Mutating an antibody Fv against toluene monooxygenase

The target is toluene monooxygenase from Pseudomonadota, possibly just one domain of it: MALFPIIGRFEGDFVPHLCPVDTDDTMPVIAEKVAVHSVARRVPPNPDAQGYEVLVDGEVIAEDRTLGELNLAPLYWVDVRWKRA

The starting antibody, numbered sequentially along each chain, is: VH: QVQLQQSGPGLVKPSQTLSLTCGISGDSGPNSLLILNWLRQSPSRGLEWLGRTYWNSNLQNDYAVSMKSRITINPDTSRNQFSLQLNSVTPEDTAVYYCARIEFSEEGESMIVFDVWGRGTLVTVSS VL: QSVLTQPPSASGTPGQRVTISCSGSSSNSGRLLINWYQQVPGKPPKLLIYYDGTRSSGVSDRFSGSKSGTSASLAISGLQSEDEADYYCEAFDPRTRTWVFGGGTKLTVL

Folding the sequences together gives this model.
């Protein structure tokens, strides 16, 4: 467990955020840490969505993966969006 | 409020090592992270980012590609300071050197900007 | 590798509006978000505008930022003598995870 900086942007927000996360965080935890800065601010809430999904380099990452398993460099760009059914 | 205080010699001879120190004082918020940077500014090259350390972490430093062979940044958390060493200097390394930080936390919006700067140290490389 | 280009100088008279441009080229990873710094001689840079158009805390609303395509602009309205300074644009390049700066613009208030 170690603090790790990423650059996160929620789909539809124009502001990327520098987010402290943990190497033990799973993708849903990462997504919440990014989304809190965007949803109900610059991005309207989506009551029909069944959660979020995390993308790295354009690829959706499985929810049970941890940040540490991705072996990213610090300050890596991470995209988050509403999960697509 | 975090403040950065720079120290180090203002004159270095060619081929020697430039060494500067930046002290960190004041309070950051709980769960705040600091990304601490060295930059420099010269008339011929303008502002240049040199490298960074991730304060109070096990993450490796990052350095500008042009500087990687000569630069070392050393954090010293016990003394609340971090240093710059630049080896084999030439007169082209004459510049005002700055330390600067990026802070982020779980609260508020953290941005990828240099929000706190040291006052700068003019280092002249001359015989 | 991204490069930010600024005019080396700009000028205006008190009360006028001046703009300073910042033109970039970028890799295919996305568009750079532009930050602006003011530097008064003998002092470190001071953040004015970040992420193209957001003013830093305590910065007068006479300063504004905008972007069109790959070009960003800093505008200073109601020009005052204390606005005479150097102005730098800057961006973090997420592909290289490095910062790039423009060459700076010396603003003279006539």
């Amino acid at each position: 467990m170690a603090l790790f900086p990423i650059i996160g942007r929620f789909e539809g927000d124009f502001v990327p955020h520098l987010c402290p996360v943990d190497t033990d965080d799973t993708m849903p935890v990462i997504a919440e840490k990014v989304a809190v800065h965007s949803v109900a601010r610059r991005v309207p809430p989506n009551p029909d969505a069944q959660g979020y999904e995390v993308l790295v380099d354009g690829e959706v990452i499985a929810e049970d993966r941890t940040l540490g398993e991705l072996n990213l460099a610090p300050l890596y760009w991470v995209d988050v969006r509403w999960k697509r059914a | 409020q975090v403040q950065l205080q720079q120290s180090g010699p203002g004159l270095v001879k060619p081929s020697q090592t430039l060494s500067l120190t930046c002290g960190i004082s004041g309070d950051s918020g709980p769960n705040s992270l600091l990304i601490l940077n060295w930059l420099r500014q010269s008339p011929s090259r303008g502002l240049e980012w040199l490298g960074r350390t991730y304060w109070n972490s096990n993450l490796q430093n990052d350095y500008a590609v042009s500087m990687k062979s000569r630069i070392t940044i050393n954090p010293d958390t016990s003394r609340n300071q971090f240093s710059l060493q630049l080896n084999s200097v030439t007169p082209e390394d004459t510049a005002v050197y700055y330390c600067a930080r990026i802070e982020f936390s779980e609260e508020g919006e953290s941005m990828i900007v240099f929000d706190v700067w040291g006052r700068g140290t003019l280092v002249t490389v001359s015989s | 590798q991204s490069v930010l280009t600024q005019p080396p100088s700009a000028s205006g008279t008190p009360g006028q509006r001046v703009t300073i441009s910042c033109s970039g080229s970028s890799s295919n990873s996305g568009r750079l978000l532009i930050n602006w710094y003011q530097q008064v001689p003998g002092k470190p840079p001071k953040l004015l505008i970040y992420y193209d158009g957001t003013r830093s805390s305590g910065v007068s609303d006479r300063f504004s930022g905008s972007k069109s395509g790959t070009s960003a602009s800093l505008a200073i309205s109601g020009l005052q003598s204390e606005d005479e300074a150097d102005y730098y644009c800057e961006a973090f390049d997420p592909r290289t995870r490095t910062w790039v700066f423009g060459g700076g613009t010396k603003l003279t208030v006539l």

The structures and binding effects described here come from computation, so they are plausible guesses rather than measurements.

The first variant changes heavy tyrosine 54 to methionine and heavy isoleucine 102 to tryptophan. The tyrosine lies against target Pro5, Pro74 and Leu75, while the isoleucine grazes target Leu18. Predicted affinity is far lower than for the starting design, which remains the running best. The tryptophan reaches target Leu18 and Leu75, but the methionine gives up Leu75, and heavy Glu109 loses its salt bridge to target Arg42. The large indole may crowd its neighbors.

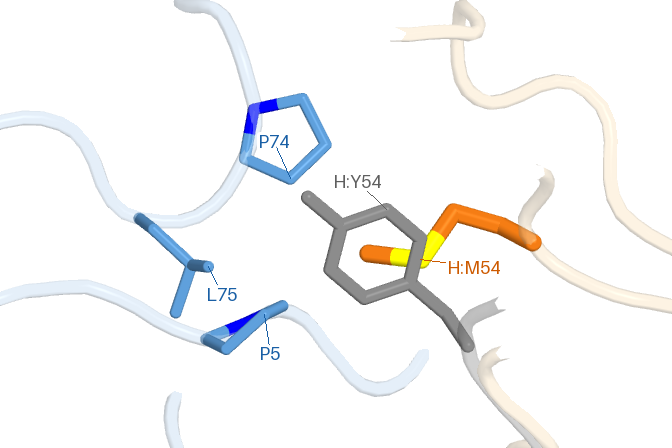
Heavy tyrosine 54 (gray, old) to methionine (orange, new), with target Pro5, Pro74 and Leu75 (blue). Throughout, dashed lines are the polar contacts of just the one model drawn; the text follows the consensus of the predictions, so the two can differ.

Next come heavy serine 105 to phenylalanine, light leucine 33 to valine and light phenylalanine 92 to valine. The serine has no lasting contact, the leucine meets target Pro16, and light Phe92 covers target Ile7 and Leu75. The combination is computed to be unfavorable. The antibody shifts, and light Val92 only brushes target Ile7, probably being too short to span that hydrophobic patch.

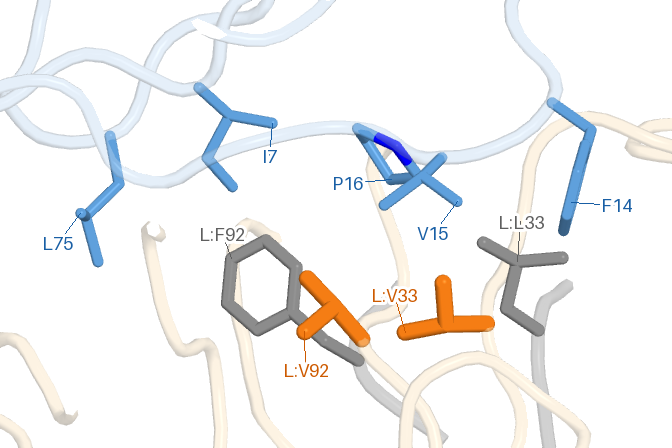
Light phenylalanine 92 and leucine 33, each to valine, near target Ile7, Pro16 and Leu75.

Heavy glutamate 109 to aspartate is tried with light leucine 33 to alanine and light serine 56 to proline. The glutamate touches target His17 and forms salt bridges with target Arg41 and Arg42; the leucine meets target Pro16, and the serine is free. Predicted affinity is essentially unchanged, and the running best stays. Both shortened side chains nearly lose the target, suggesting that these salt bridges contribute little.

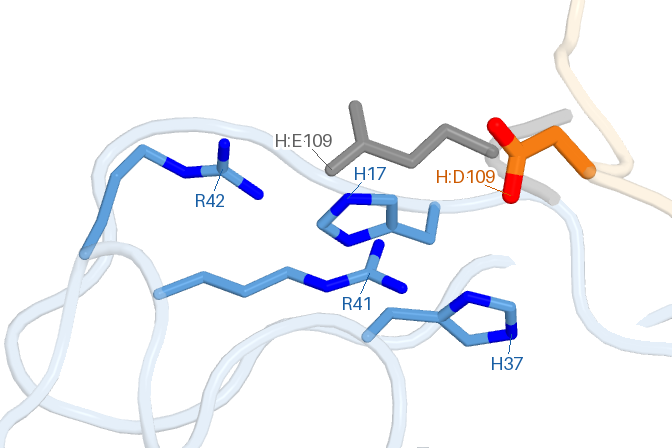
Heavy glutamate 109 to aspartate, beside target His17, Arg41 and Arg42.

Another variant combines heavy tyrosine 54 to leucine, heavy leucine 59 to tyrosine and light tyrosine 51 to lysine. The heavy pair, in CDR-H2, covers target Phe4, Pro5, Pro74 and Leu75, and light Tyr51 rests on target Val15 and Pro16. It is predicted to bind more weakly. The pose moves, both heavy positions leave target Pro5, and the lysine finds no stable partner, perhaps because its charge suits that nonpolar surface poorly.

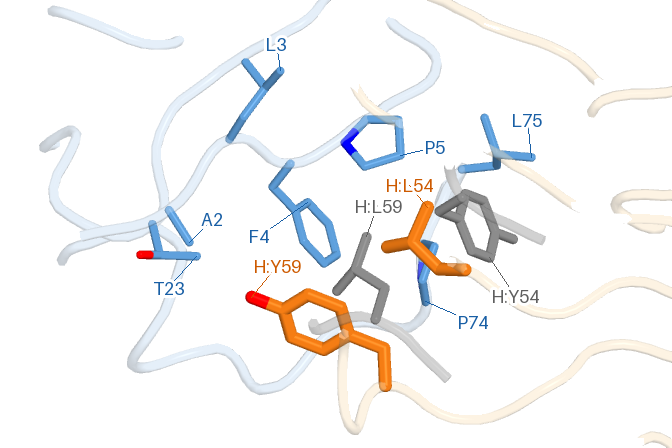
Heavy leucine 59 to tyrosine and tyrosine 54 to leucine, with target Phe4, Pro5, Pro74 and Leu75.

In CDR-H3, heavy glutamate 106 to serine and heavy isoleucine 112 to asparagine are joined by a CDR-L1 mutation, light leucine 32 to asparagine. The glutamate skims target Pro20, the isoleucine contacts target Ile7, and the leucine has no regular partner. This set is predicted to stabilize the complex and becomes the running best. Heavy Asn112 now meets target Leu18, while light Arg31, Leu33 and Trp99 gain target Trp77, Val15 and Leu75, respectively. Some contacts lapse, but closer seating of the light chain may outweigh them; no single mutation can take the credit.

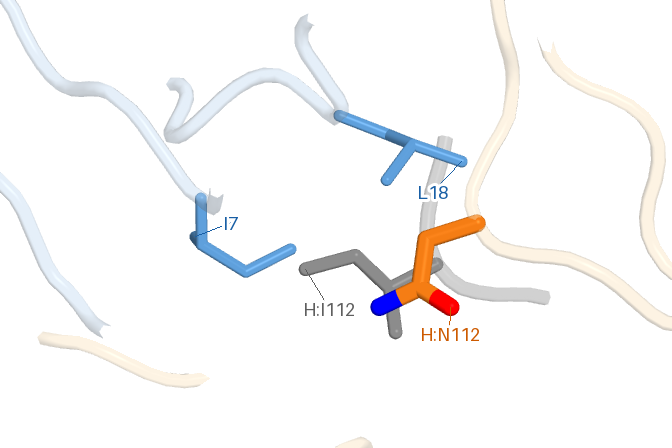
Heavy isoleucine 112 to asparagine, with target Ile7 and Leu18.

On this background, light arginine 31 goes to phenylalanine and light phenylalanine 92 to methionine. The arginine leans on target Trp77, and the original ring on target Ile7 and Leu75. Predicted affinity is much lower. The methionine keeps both partners, but light Phe31 leaves target Trp77. That loss, or a flexible chain replacing a rigid ring, could be responsible.

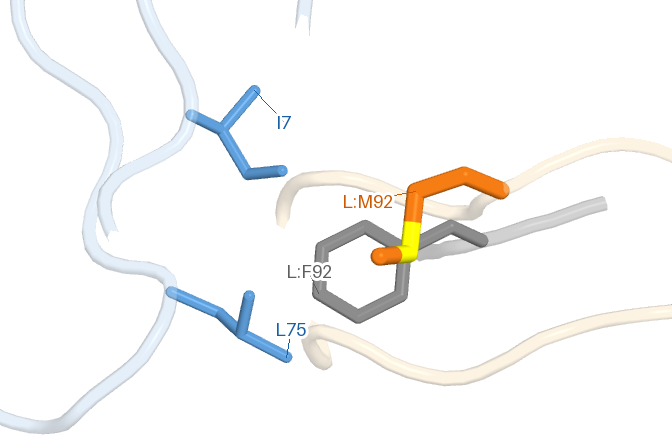
Light phenylalanine 92 to methionine, with target Ile7 and Leu75.

The next mutations are all heavy: serine 28 to proline, leucine 33 to phenylalanine and isoleucine 102 to leucine. The serine is off the interface, heavy Leu33 touches target Leu3, and heavy Ile102 just reaches target Leu18. Together they are predicted to destabilize the complex. Heavy Phe33 adds target Pro5 and heavy Leu102 settles against target Leu18, so the contacts do not explain the result.

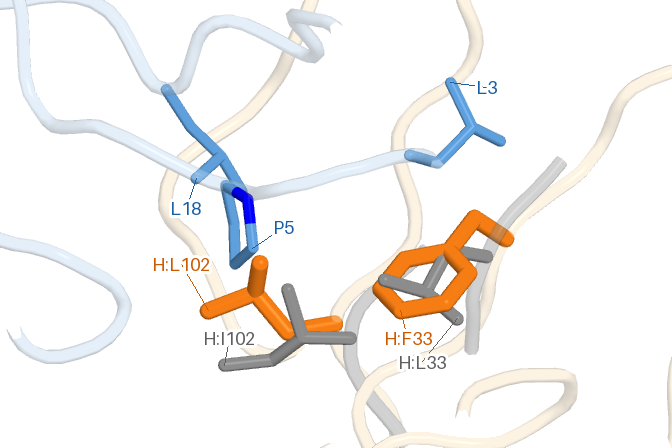
Heavy leucine 33 to phenylalanine and isoleucine 102 to leucine, near target Leu3, Pro5 and Leu18.

Heavy isoleucine 35 to valine and heavy serine 106 to threonine accompany light phenylalanine 92 to methionine. The isoleucine and phenylalanine share target Leu75, the ring also covers target Ile7, and the serine grazes target Pro20. This is computed to be strongly unfavorable. No reliable binding arrangement emerges, so weakened packing around target Leu75 is only a guess.

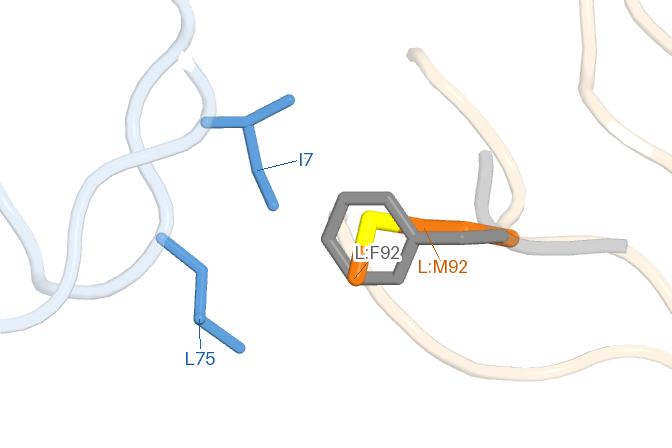
Light phenylalanine 92 to methionine, overlaid on the running best's pose, with target Ile7 and Leu75.

Heavy serine 105 to methionine is then paired with light leucine 33 to phenylalanine. The serine brushes target Pro20, and the leucine sits on target Val15 and Pro16. The variant is predicted to bind more weakly. The methionine makes no persistent contact, and the ring trades target Val15 for Phe14, possibly fitting this loop less well.

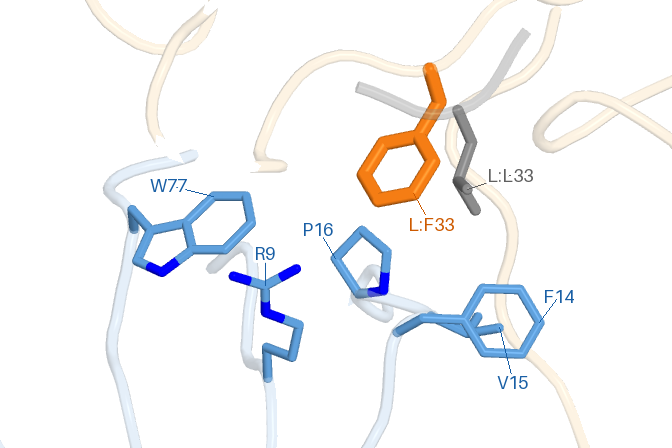
Light leucine 33 to phenylalanine, beside target Phe14, Val15 and Pro16.

Another pair is heavy isoleucine 35 to valine and light tyrosine 51 to leucine, at positions touching target Leu75 and Val15, respectively. Predicted affinity is lower than for the running best. The leucine keeps its partner, but the valine falls out of contact and heavy Ser110 loses target Leu18. Valine may simply lack the reach.

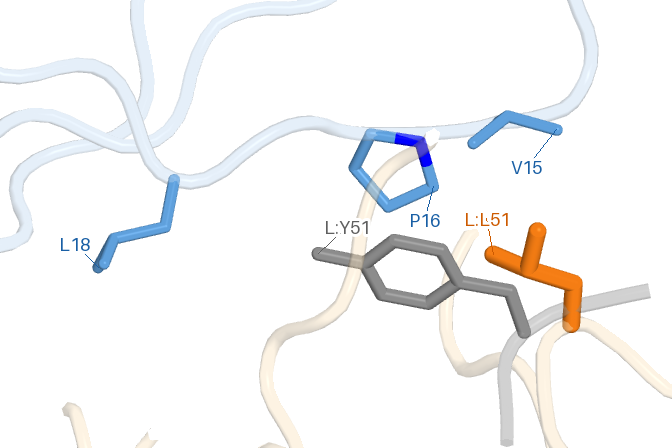
Light tyrosine 51 to leucine, with target Val15, Pro16 and Leu18.

The following variant carries heavy arginine 52 to methionine, heavy asparagine 112 to isoleucine and light arginine 97 to leucine. The heavy residues graze target Leu75 and contact target Leu18, respectively. Light Arg97 lies along target Ala73, Leu75 and Tyr76 and hydrogen bonds to the backbone of target Pro74. The mutations are predicted to destabilize the complex greatly. Both heavy positions gain packing, but light Leu97 retains only target Leu75. Its side chain cannot donate the hydrogen bond, a likely part of the cost.

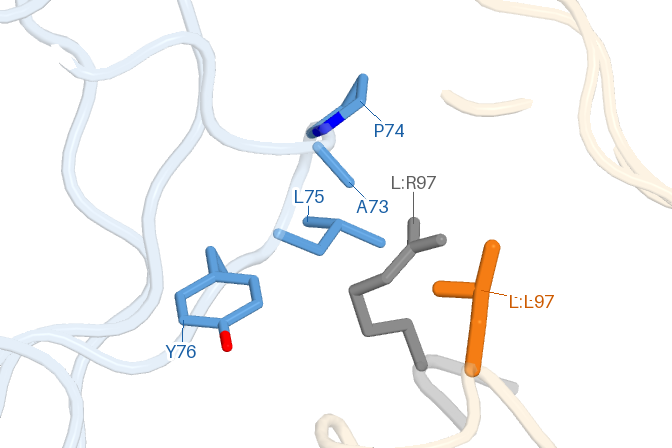
Light arginine 97 to leucine, with target Ala73, Pro74, Leu75 and Tyr76.

Heavy glutamate 103 to phenylalanine comes with light phenylalanine 92 to leucine. The glutamate has no stable target partner, whereas light Phe92 spans target Ile7 and Leu75. This variant is predicted to bind far more weakly. Its placement is too uncertain to read contacts from; leucine may substitute poorly for the ring, or the heavy mutation may disturb CDR-H3.

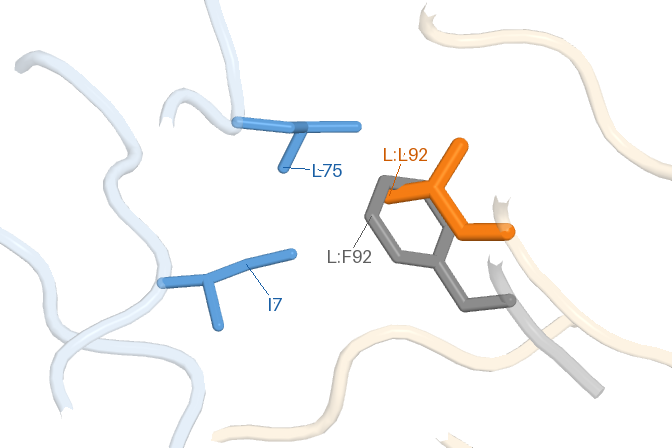
Light phenylalanine 92 to leucine, near target Ile7 and Leu75.

Heavy serine 28 to proline returns, now with heavy tryptophan 55 to isoleucine. Neither original residue holds a contact with the target. The pair is computed to be favorable and is carried into the running best. The new residues also stay clear, but heavy Ile35 moves from target Leu75 to Pro5, which heavy Tyr54 releases. Heavy Phe104 gains target Leu3 and heavy Asn112 gains target Ile7. The effect is presumably indirect, through loop shape.

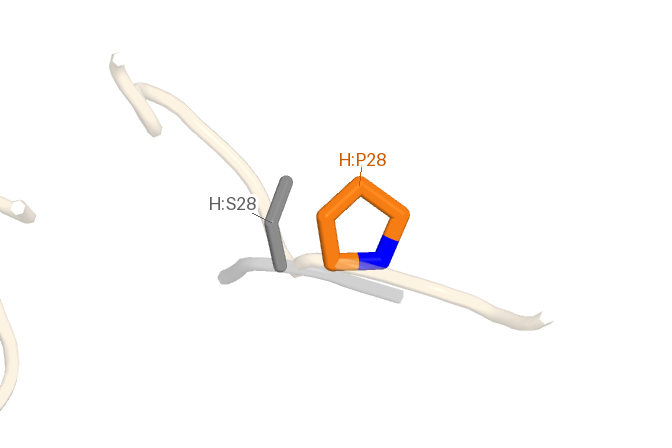
Heavy serine 28 to proline, with no target residue near enough to show.

From there, heavy tyrosine 54 and light tyrosine 51 each go to phenylalanine, and light arginine 97 to glutamine. The tyrosines touch target Pro74 and Val15, respectively, and the arginine grips the target loop from Ala73 to Tyr76. Predicted affinity is sharply lower. Both rings keep their partners, but the glutamine holds only target Leu75 and lacks the backbone hydrogen bond. This again suggests that arginine's reach matters, though the missing hydroxyls could contribute.

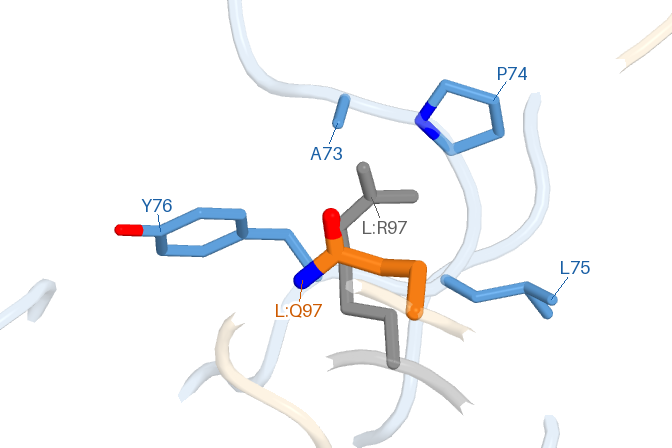
Light arginine 97 to glutamine, with target Ala73, Pro74, Leu75 and Tyr76.

A heavy chain variant takes tyrosine 54 to valine, phenylalanine 104 to serine and serine 110 to asparagine. The tyrosine touches target Pro74 and the serine target Leu18, while the phenylalanine lies across the target strands at Leu3 to Pro5 and Leu18 to Pro20. The set is computed to be highly unfavorable. Heavy Ser104 and Asn110 hydrogen bond to the target Leu18 backbone, and the asparagine also to target His37, but the valine disengages. The new bonds apparently cannot replace so much nonpolar packing.

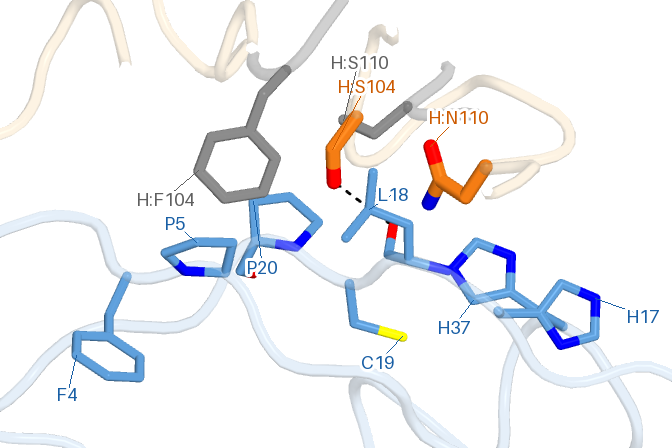
Heavy phenylalanine 104 to serine and serine 110 to asparagine, with target Pro5, Leu18, Pro20 and His37.

Heavy serine 110 to aspartate and heavy asparagine 112 to phenylalanine alter residues resting on target Leu18 and Ile7, respectively. The antibody is predicted to bind much more weakly. The aspartate hydrogen bonds to target His37 and the ring reaches target Ile7, Leu18 and Leu75, yet heavy Ile35, heavy Phe104 and light Leu33 all shed contacts. Crowding by the ring or partial burial of the charge may be the cause.

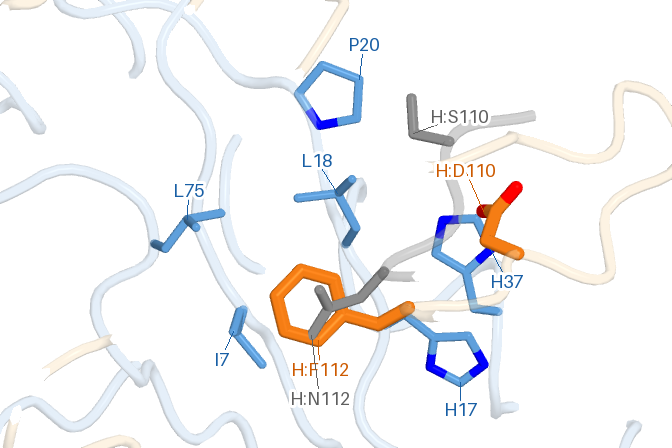
Heavy asparagine 112 to phenylalanine and serine 110 to aspartate, with target Ile7, Leu18, His37 and Leu75.

Heavy isoleucine 35 to valine and light tyrosine 51 to leucine recur alongside heavy serine 105 to valine. The isoleucine meets target Pro5, the tyrosine meets target Val15, and the serine skims target Pro20. Predicted affinity is far lower. Heavy Val105 engages target His17, Leu18 and His37, with a main-chain hydrogen bond to Leu18. However, heavy Val35 loses contact and heavy Phe104 leaves target Leu3 and Phe4, suggesting a costly rearrangement of CDR-H3.

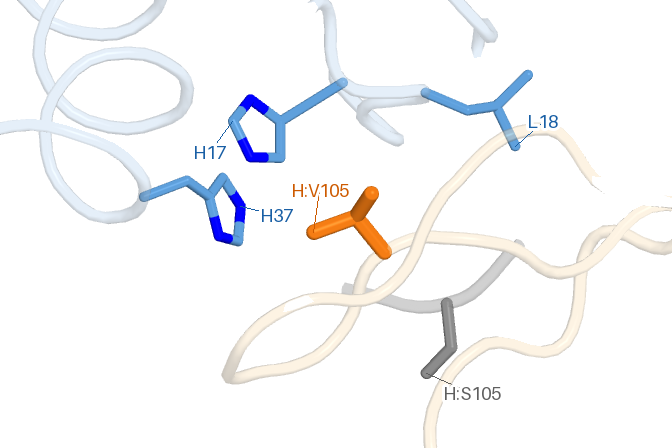
Heavy serine 105 to valine, with the earlier antibody overlaid on the new pose, near target His17, Leu18 and His37.

The best design overall carries heavy serine 28 to proline, tryptophan 55 to isoleucine, glutamate 106 to serine and isoleucine 112 to asparagine, plus light leucine 32 to asparagine. It is predicted to bind more tightly than the start, with a confidently modelled interface: VH: QVQLQQSGPGLVKPSQTLSLTCGISGDPGPNSLLILNWLRQSPSRGLEWLGRTYINSNLQNDYAVSMKSRITINPDTSRNQFSLQLNSVTPEDTAVYYCARIEFSSEGESMNVFDVWGRGTLVTVSS VL: QSVLTQPPSASGTPGQRVTISCSGSSSNSGRNLINWYQQVPGKPPKLLIYYDGTRSSGVSDRFSGSKSGTSASLAISGLQSEDEADYYCEAFDPRTRTWVFGGGTKLTVL

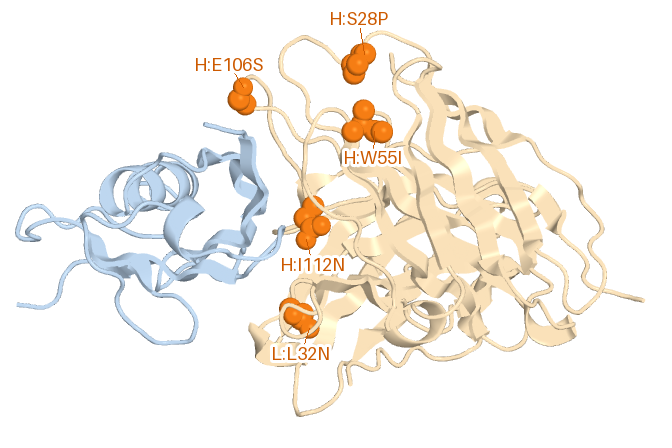
The final complex, with the target pale blue, the antibody pale orange and the mutated side chains as orange spheres.

The predictions favor a binder that covers the target's hydrophobic strands with well-placed aromatic rings: heavy Phe104 across target Leu3 to Pro5 and Leu18 to Pro20, and light Phe92 on target Ile7 and Leu75. They also favor a long hydrogen bond donor, light Arg97, at the target Pro74 backbone. Around these, heavy Ile35, Tyr54 and Leu59 supply nonpolar surface for target Pro5 and Pro74, while light Leu33 and Tyr51 cover the target loop from Phe14 to Pro16. Heavy position 112 appears best suited by a modest polar side chain. Because mutations always came in groups, each preference is an inference.

The predictions argue against shrinking those rings, shortening light Arg97 or heavy Ile35, adding aromatic bulk at heavy 102 or 112, and trading broad packing for hydrogen bonds. The heavy Glu109 salt bridges seem dispensable, and extra contacts alone are a poor guide. The computed gains come from variants that keep the main anchors and appear to let them settle better against the target.